Designing a minibinder for Weaselvirus thioredoxin

The target is thioredoxin from Weaselvirus.

Target sequence: MKTLIVYGQDLDNCVLCRQYEPVVQMLIEEGYEVERIDAFTPEGIANPRNLEYQVMGTPTTIILNDGEYETQFVGARPLSFMHKLLEN

Starting binder sequence: GLKKYKKLFKTFLKGLEKLNKKVSDNKKIEKIIKKAEKEVDKLKSAKEIKKKALKVMVKIVKLVANDVKAAMMYIFYYNIFIRKLKRAIKADQ

This is the structural model for those sequences.
Amino acid sequence: MKTLIVYGQDLDNCVLCRQYEPVVQMLIEEGYEVERIDAFTPEGIANPRNLEYQVMGTPTTIILNDGEYETQFVGARPLSFMHKLLEN
Amino acid sequence: GLKKYKKLFKTFLKGLEKLNKKVSDNKKIEKIIKKAEKEVDKLKSAKEIKKKALKVMVKIVKLVANDVKAAMMYIFYYNIFIRKLKRAIKADQ
């Protein structure tokens, strides 16, 4: 089962996070498990996944398949791209 | 090989010590780095070096998580080291 970790930040400070938000919300509504982490809060900074996945920008999406790292990318993606990636 | 990867990690730890003195001057961070320096020669693979670097950095970043600027400097420096290490491993393949 594929799951997502989405690193973001305050939407006022991130144009691509704003663009990506409707896509992420639709994926949640479709039943995908999405964990959201804010890259610039103490909680997000202390999360070891920040260092484990070398998160360098927002938004960053990490895809896990049965808990195992599959891929990651930086930037917004349209819903159709996400469906092809997640249904593969 | 392994000797090159250990050299990169030793250089990283020395730079991390300098970064701490400049940014945090934190004795707990100094202690974490010194302990890691003593353990480098016992590491037996690139995988173990990556694991040790991650453990060191998780401890440091937790100590400075409330200082976002400092935390980002430590994180950035770590990511540079990991990229250098990955490049060295790829060059040996």

Every structure and binding effect described here is predicted by computation, and none has been measured.

How does Leu54Arg alter the way the binder recognises the target? The binder's Leu54, in helix 3, rests against the target's Leu51. Predicted recognition worsens sharply, so the starting design remains the incumbent, the best so far. No reliable bound arrangement emerges, probably because a charged side chain makes a poor partner for leucine.

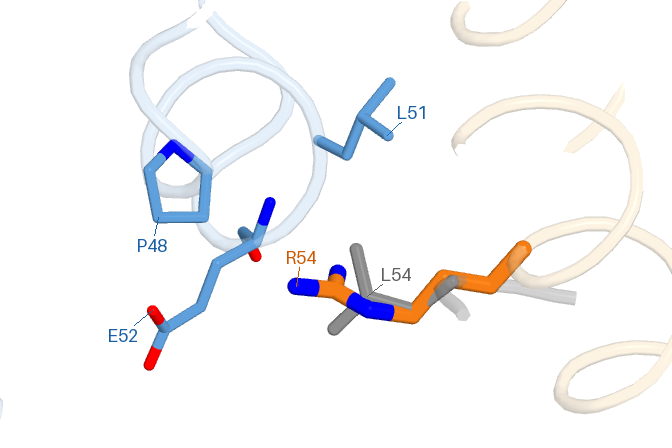
Leu54Arg near the target's Pro48, Leu51 and Glu52, with the old side chain gray, the new one orange and target residues blue. Only one of the repeated predictions is pictured each time, with dashes for its possible hydrogen bonds; a bond that most other predictions lack is treated as absent in the text.

Is Ala71Met beneficial, detrimental or neutral? Ala71, in binder helix 4, touches the target's Ile45. The prediction is roughly neutral, and the mutation is not kept. The binder sits differently, with methionine against the target's Phe40, so the longer side chain may simply trade one hydrophobic contact for another.

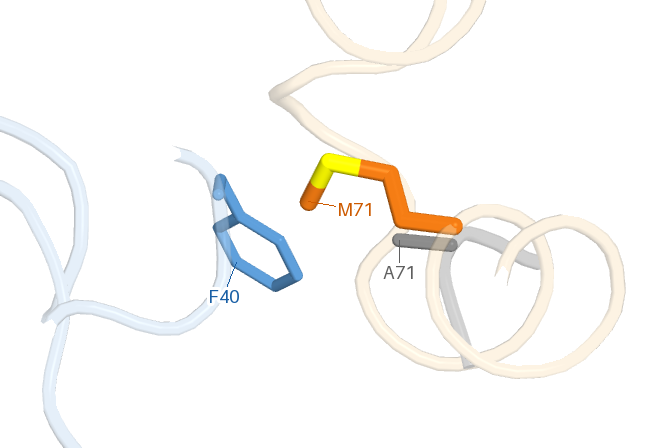
Ala71Met beside the target's Phe40, with the old binder laid onto the new pose.

If we introduce Lys62Tyr and Asn79Ser, should we expect the binder to improve? Lys62 in helix 3 meets the target's Ala46, while Asn79 in helix 4 lies against its Gln54 and Met56. No, expect a decline. The variant has no convincing placement. Serine may be too short to replace asparagine, though this step cannot separate the mutations.

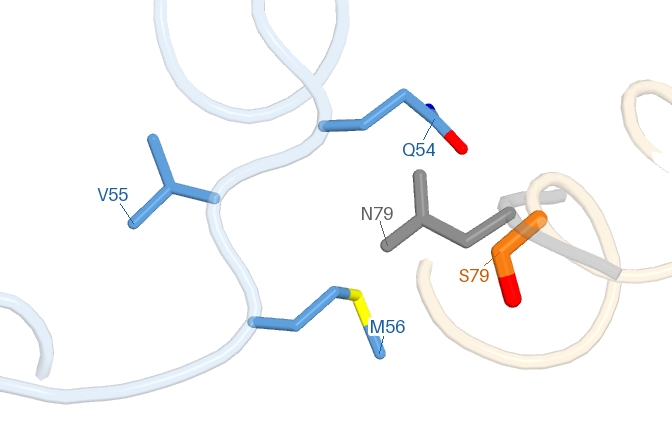
Asn79Ser near the target's Gln54, Val55 and Met56.

What would you anticipate from Lys62Leu, Asn79Arg and Ile82Thr together? Lys62 touches the target's Ala46, Asn79 its Gln54 and Met56, and Ile82, in helix 4, also its Gln54. A steep decline is predicted, with the binding position left uncertain. Arginine could crowd the site while threonine offers less nonpolar surface, but neither can be singled out.

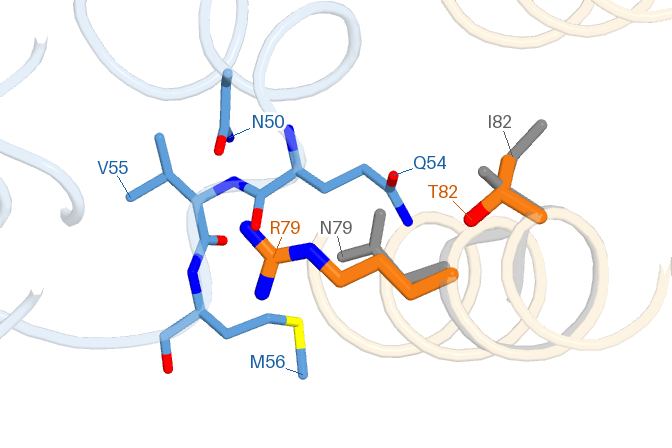
Asn79Arg and Ile82Thr laid onto the earlier pose, near the target's Asn50, Gln54, Val55 and Met56.

What is the binding consequence of Lys62Tyr alone, replacing the lysine that meets the target's Ala46? Negligible, by prediction, and the incumbent stays. Tyrosine only grazes Ala46, which suggests that close contact here is dispensable. It also points to Asn79Ser as the likelier cause when those two were paired.

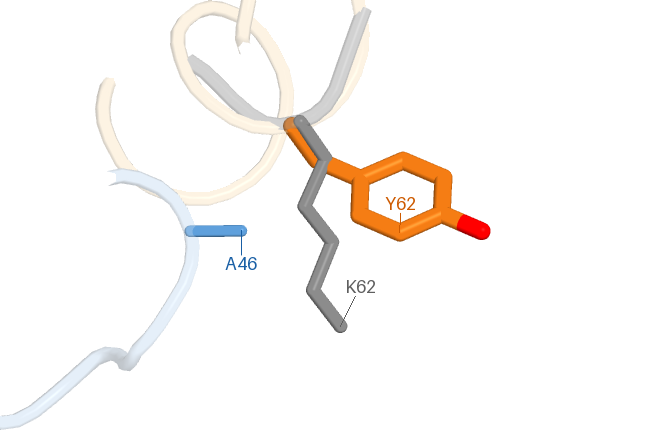
Lys62Tyr beside the target's Ala46.

Are Lys62Val and Val68Leu likely to hurt the interaction? Lys62 contacts the target's Ala46, and Val68, in helix 4, its Ile45. Yes, they are predicted to hurt it badly. The binder finds no dependable position. Leucine may be too large beside Ile45, or valine may suit helix 3 poorly.

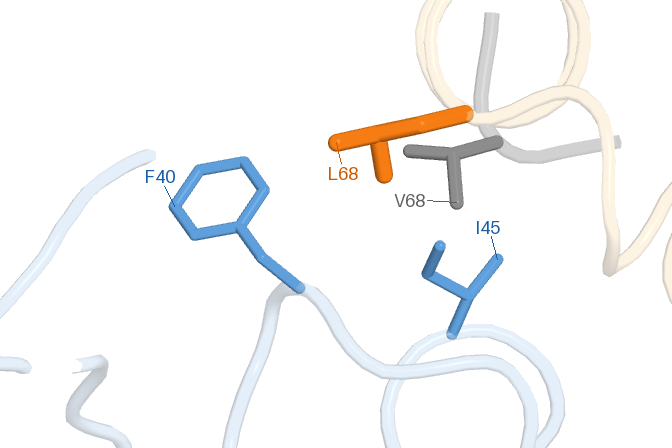
Val68Leu near the target's Phe40 and Ile45.

How do Lys62Phe, Ala65Val and Asn79Leu alter recognition? Ala65, in the binder loop between helices 3 and 4, sits against the target's Pro42; Lys62 meets its Ala46, and Asn79 its Gln54 and Met56. Modelled recognition becomes much worse, and no clear complex forms. Crowding at the loop or the loss of asparagine's polar amide could each contribute.

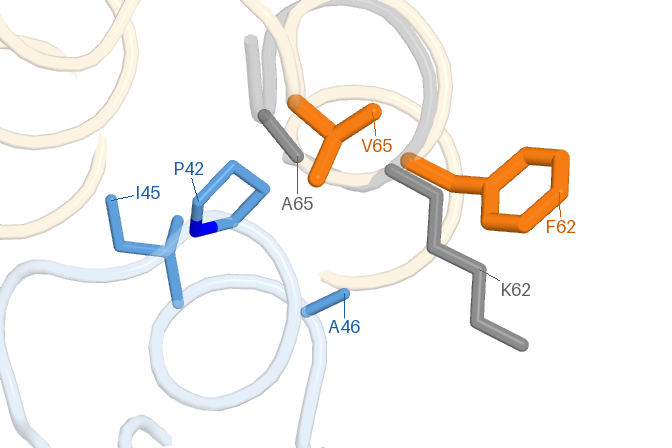
Ala65Val and Lys62Phe laid onto the earlier pose, near the target's Pro42, Ile45 and Ala46.

Would you call Ala65Leu with Phe76Met beneficial, detrimental or neutral? Ala65 touches the target's Pro42, and Phe76, in helix 4, leans on its Met56. The pair is predicted to be strongly detrimental, leaving the docking unresolved. Leucine may not fit where alanine does, and methionine gives up the flat aromatic face that often suits a methionine partner.

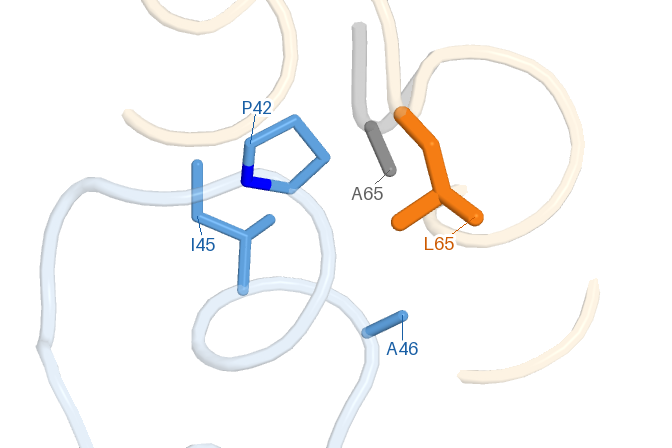
Ala65Leu laid onto the earlier pose, near the target's Pro42, Ile45 and Ala46.

Should we expect improvement from Val68Ile and Ile82Met? Val68 contacts the target's Ile45, and Ile82 its Gln54. No, expect a decline. Both new residues keep those partners, but the binder's Ala71 loses touch with Ile45. The extra bulk at position 68 may hold that part of helix 4 away from the target.

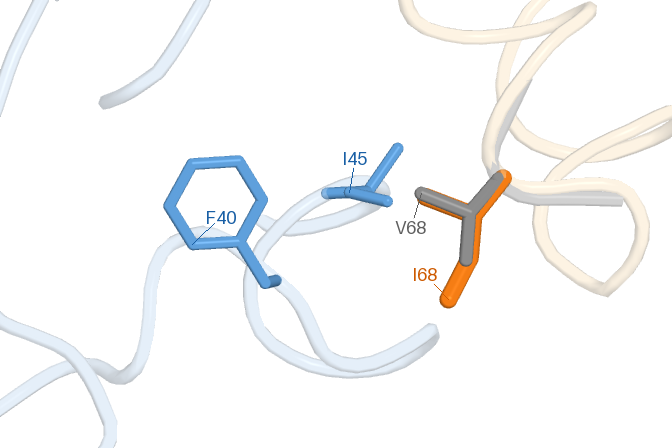
Val68Ile near the target's Phe40 and Ile45.

If you try Ala65Val, Asn79Phe and Ile82Ala, what do you anticipate? Ala65 meets the target's Pro42, Asn79 its Gln54 and Met56, and Ile82 its Gln54. A large decline is computed, with no trustworthy bound structure. Two side chains grow and one shrinks, so either crowding or lost packing could be responsible.

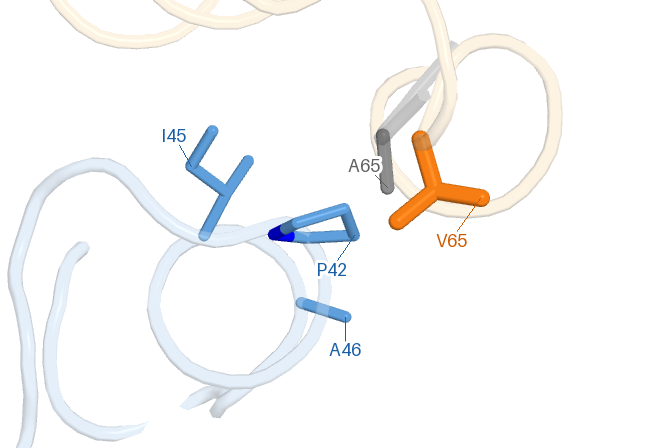
Ala65Val laid onto the earlier pose, near the target's Pro42, Ile45 and Ala46.

What verdict describes the effect of Ile49Val with Ile82Met? Ile49, in helix 3, has no consistent target contact, while Ile82 rests on the target's Gln54. Improvement is the prediction, and this variant becomes the incumbent. Val49 stays out of the interface and Met82 only brushes Gln54, so the contacts do not explain the gain. Since Ile82Met appears in both this step and an earlier decline, Val68Ile looks the likelier culprit there.

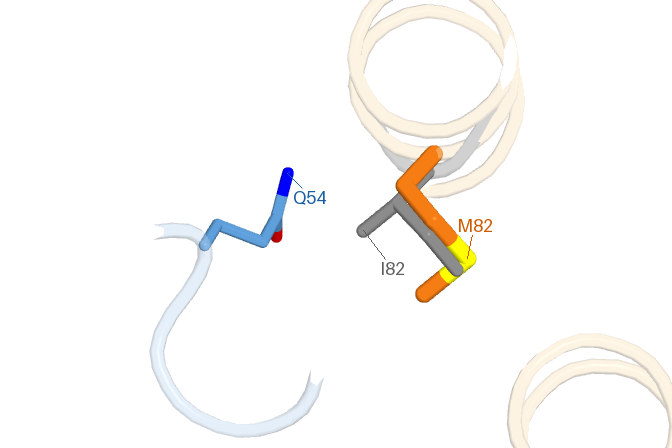
Ile82Met beside the target's Gln54.

Are Leu54Phe and Asn79Tyr likely to hurt binding? The binder's Leu54 touches the target's Leu51. In this incumbent, Asn79 hydrogen-bonds to the target's Gln54 as well as resting against it and Met56. Yes, severe harm is predicted, and the binder's placement becomes doubtful. Either ring could be too bulky, and tyrosine is unlikely to reproduce the amide's hydrogen bond.

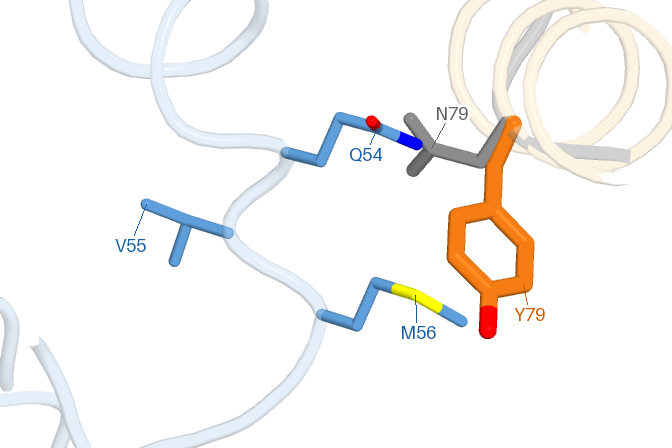
Asn79Tyr laid onto the earlier pose, near the target's Gln54, Val55 and Met56.

How does Arg83Asn alter recognition? Arg83, in binder helix 4, makes no lasting contact with the target. Predicted recognition improves greatly, and the mutation joins the incumbent. Asn83 forms a hydrogen bond to the target's Gln54. A short amide can both donate and accept such bonds, and it appears to place its polar group where the long, flexible arginine does not.

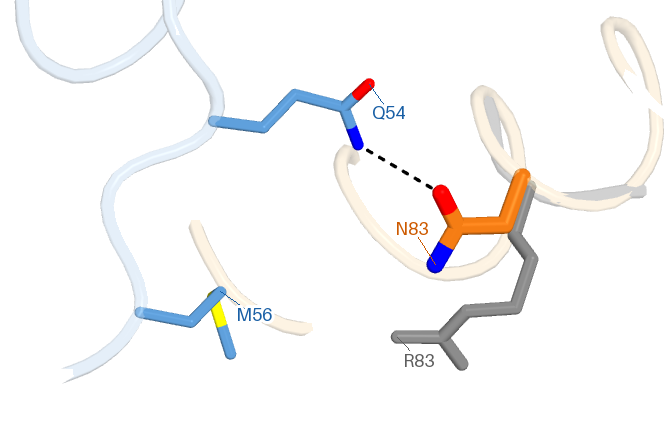
Arg83Asn near the target's Gln54 and Met56.

Which label fits Leu54Arg, Ala65Trp and Tyr78Phe together: beneficial, detrimental or neutral? The binder's Leu54 now touches the target's Leu51 and Glu52, Ala65 its Pro42 and Ile45, and Tyr78, in helix 4, its Leu51. Highly detrimental, the prediction says, and no credible complex remains. Leu54Arg has already fared badly alone, and tryptophan probably overfills the space by the loop. Little can be learned about Tyr78Phe in this company.

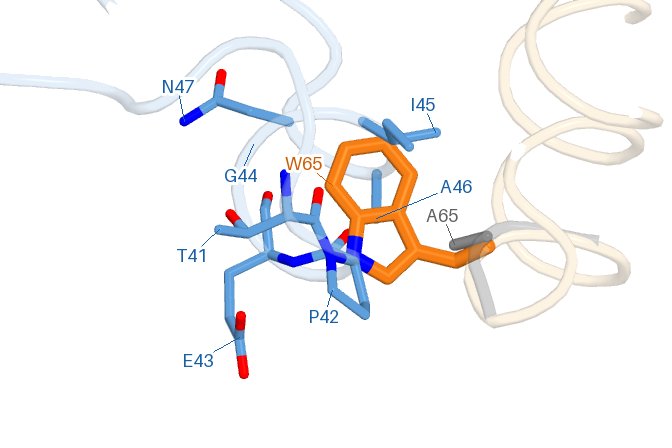
Ala65Trp laid onto the earlier pose, near the target's stretch from Thr41 to Asn47.

If we introduce Ala65Val and Ile75Tyr, should the binder improve? Ala65 nestles against the target's Pro42 and Ile45, and Ile75, in helix 4, against its Leu51. No, expect a major decline. The binding geometry is undetermined, perhaps because both mutations add volume where the surfaces already meet.

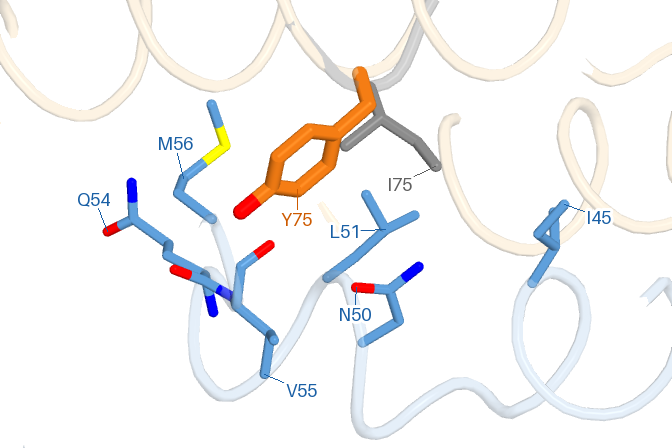
Ile75Tyr laid onto the earlier pose, near the target's Ile45, Leu51, Gln54 and Met56.

What would you anticipate from Asn83Gln, which replaces an asparagine hydrogen-bonded to the target's Gln54? A large predicted decline. Gln83 holds no stable contact with the target. It carries the same amide on a chain one methylene longer, so reach and geometry seem to matter as much as the chemical group.

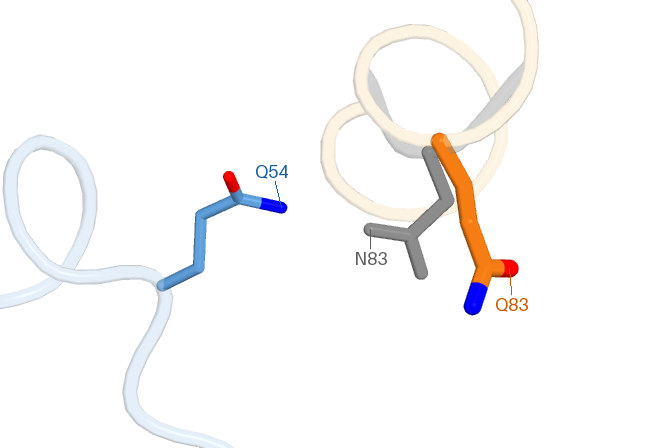
Asn83Gln beside the target's Gln54.

What follows from Lys62Val alone, at the residue touching the target's Ala46? Decline, and the computed loss is large. Valine still meets Ala46, and the binder's Tyr78 even gains a hydrogen bond to the backbone of the target's Leu51, so the contacts offer no explanation. Valine branches next to the backbone and may strain the helix in a way lysine and tyrosine do not. This also means Val68Leu cannot be blamed for their earlier joint result.

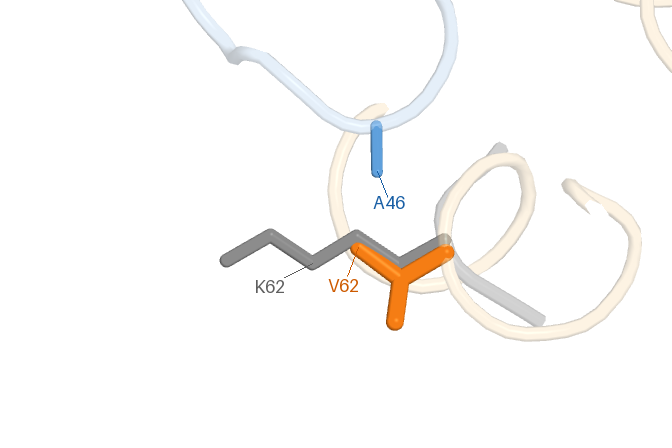
Lys62Val beside the target's Ala46.

Is Asn66Gly likely to hurt the interaction? Asn66, in the binder's loop, lies against the target's Pro42. Yes, it is predicted to hurt, and the incumbent stands. Glycine scarcely reaches Pro42. Removing the side chain probably costs packing and may also loosen the loop.

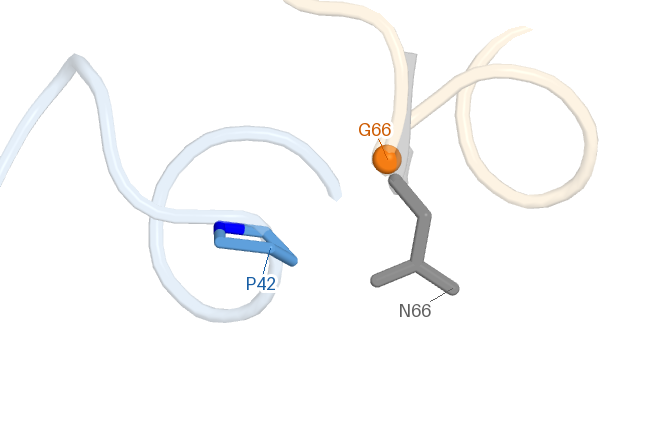
Asn66Gly beside the target's Pro42.

How do Met57Ala, Val58Gln and Val68Thr alter recognition? In helix 3, Met57 skims the target's Leu51 and Val58 rests on its Pro48; in helix 4, Val68 meets its Ile45. Modelled recognition improves, and all three are kept. Gln58 hydrogen-bonds to the backbone of Pro48 and lies against both Pro48 and Leu51. Ala57 still skims Leu51, and Thr68, similar to valine in shape, retains Ile45, while the binder's Lys62 loses its contact with Ala46. The new hydrogen bond is a plausible contributor, but no mutation here is tested alone.

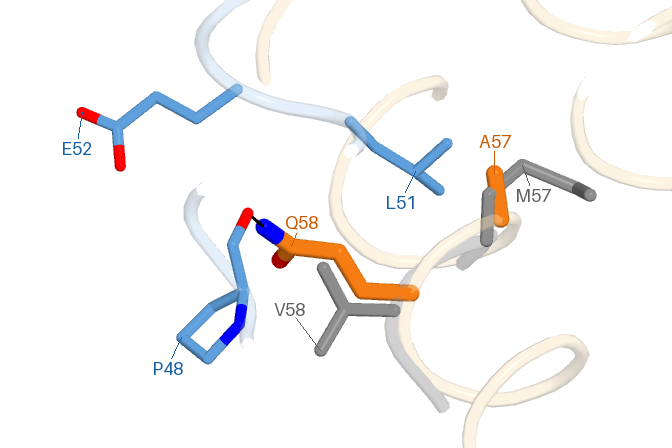
Val58Gln and Met57Ala near the target's Pro48, Leu51 and Glu52.

This variant is the best overall, carrying Ile49Val, Met57Ala, Val58Gln, Val68Thr, Ile82Met and Arg83Asn. It is predicted to bind far better than the starting design, with a confidently modelled interface.

Final binder sequence: GLKKYKKLFKTFLKGLEKLNKKVSDNKKIEKIIKKAEKEVDKLKSAKEVKKKALKVAQKIVKLVANDTKAAMMYIFYYNIFMNKLKRAIKADQ

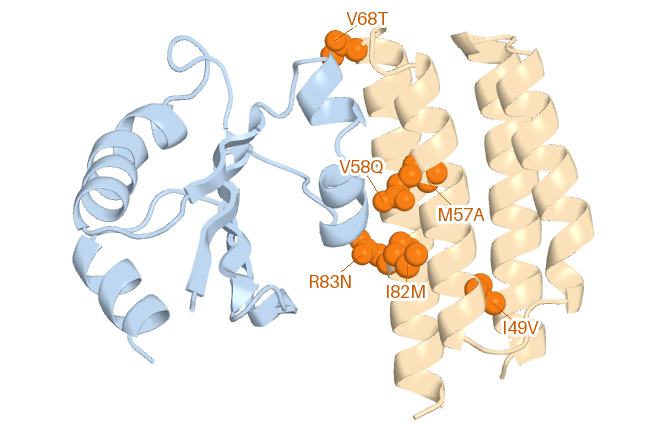
The final complex, with the target pale blue, the binder pale orange and side chains that differ from the start shown as orange spheres.

The predictions favor a close, mostly hydrophobic fit around the target's Ile45 and Leu51. The binder's Val61, Ala65, Thr68, Ala71 and Met72 gather around Ile45, with Met72 also reaching Phe40, and Ala65 and Asn66 covering Pro42. The binder's Leu54, Ile75 and Tyr78 meet Leu51, and its Phe76 rests on Met56. Small side chains appear best suited to positions 65 and 68, although every enlargement there comes with other mutations.

The predictions also favor well-placed polar groups. The target's Gln54 forms hydrogen bonds with the binder's Asn79, Asn83 and Lys86, with Met82 alongside, and the binder's Gln58 reaches the backbone of the target's Pro48. The clearest preference is for asparagine at position 83, over both arginine and glutamine.

In the binder, they argue against arginine at 54, valine at 62 and glycine at 66, each of which lowers predicted binding on its own. Replacing Asn79 or adding bulk at 75 also looks unpromising, though that evidence comes only from combined mutations.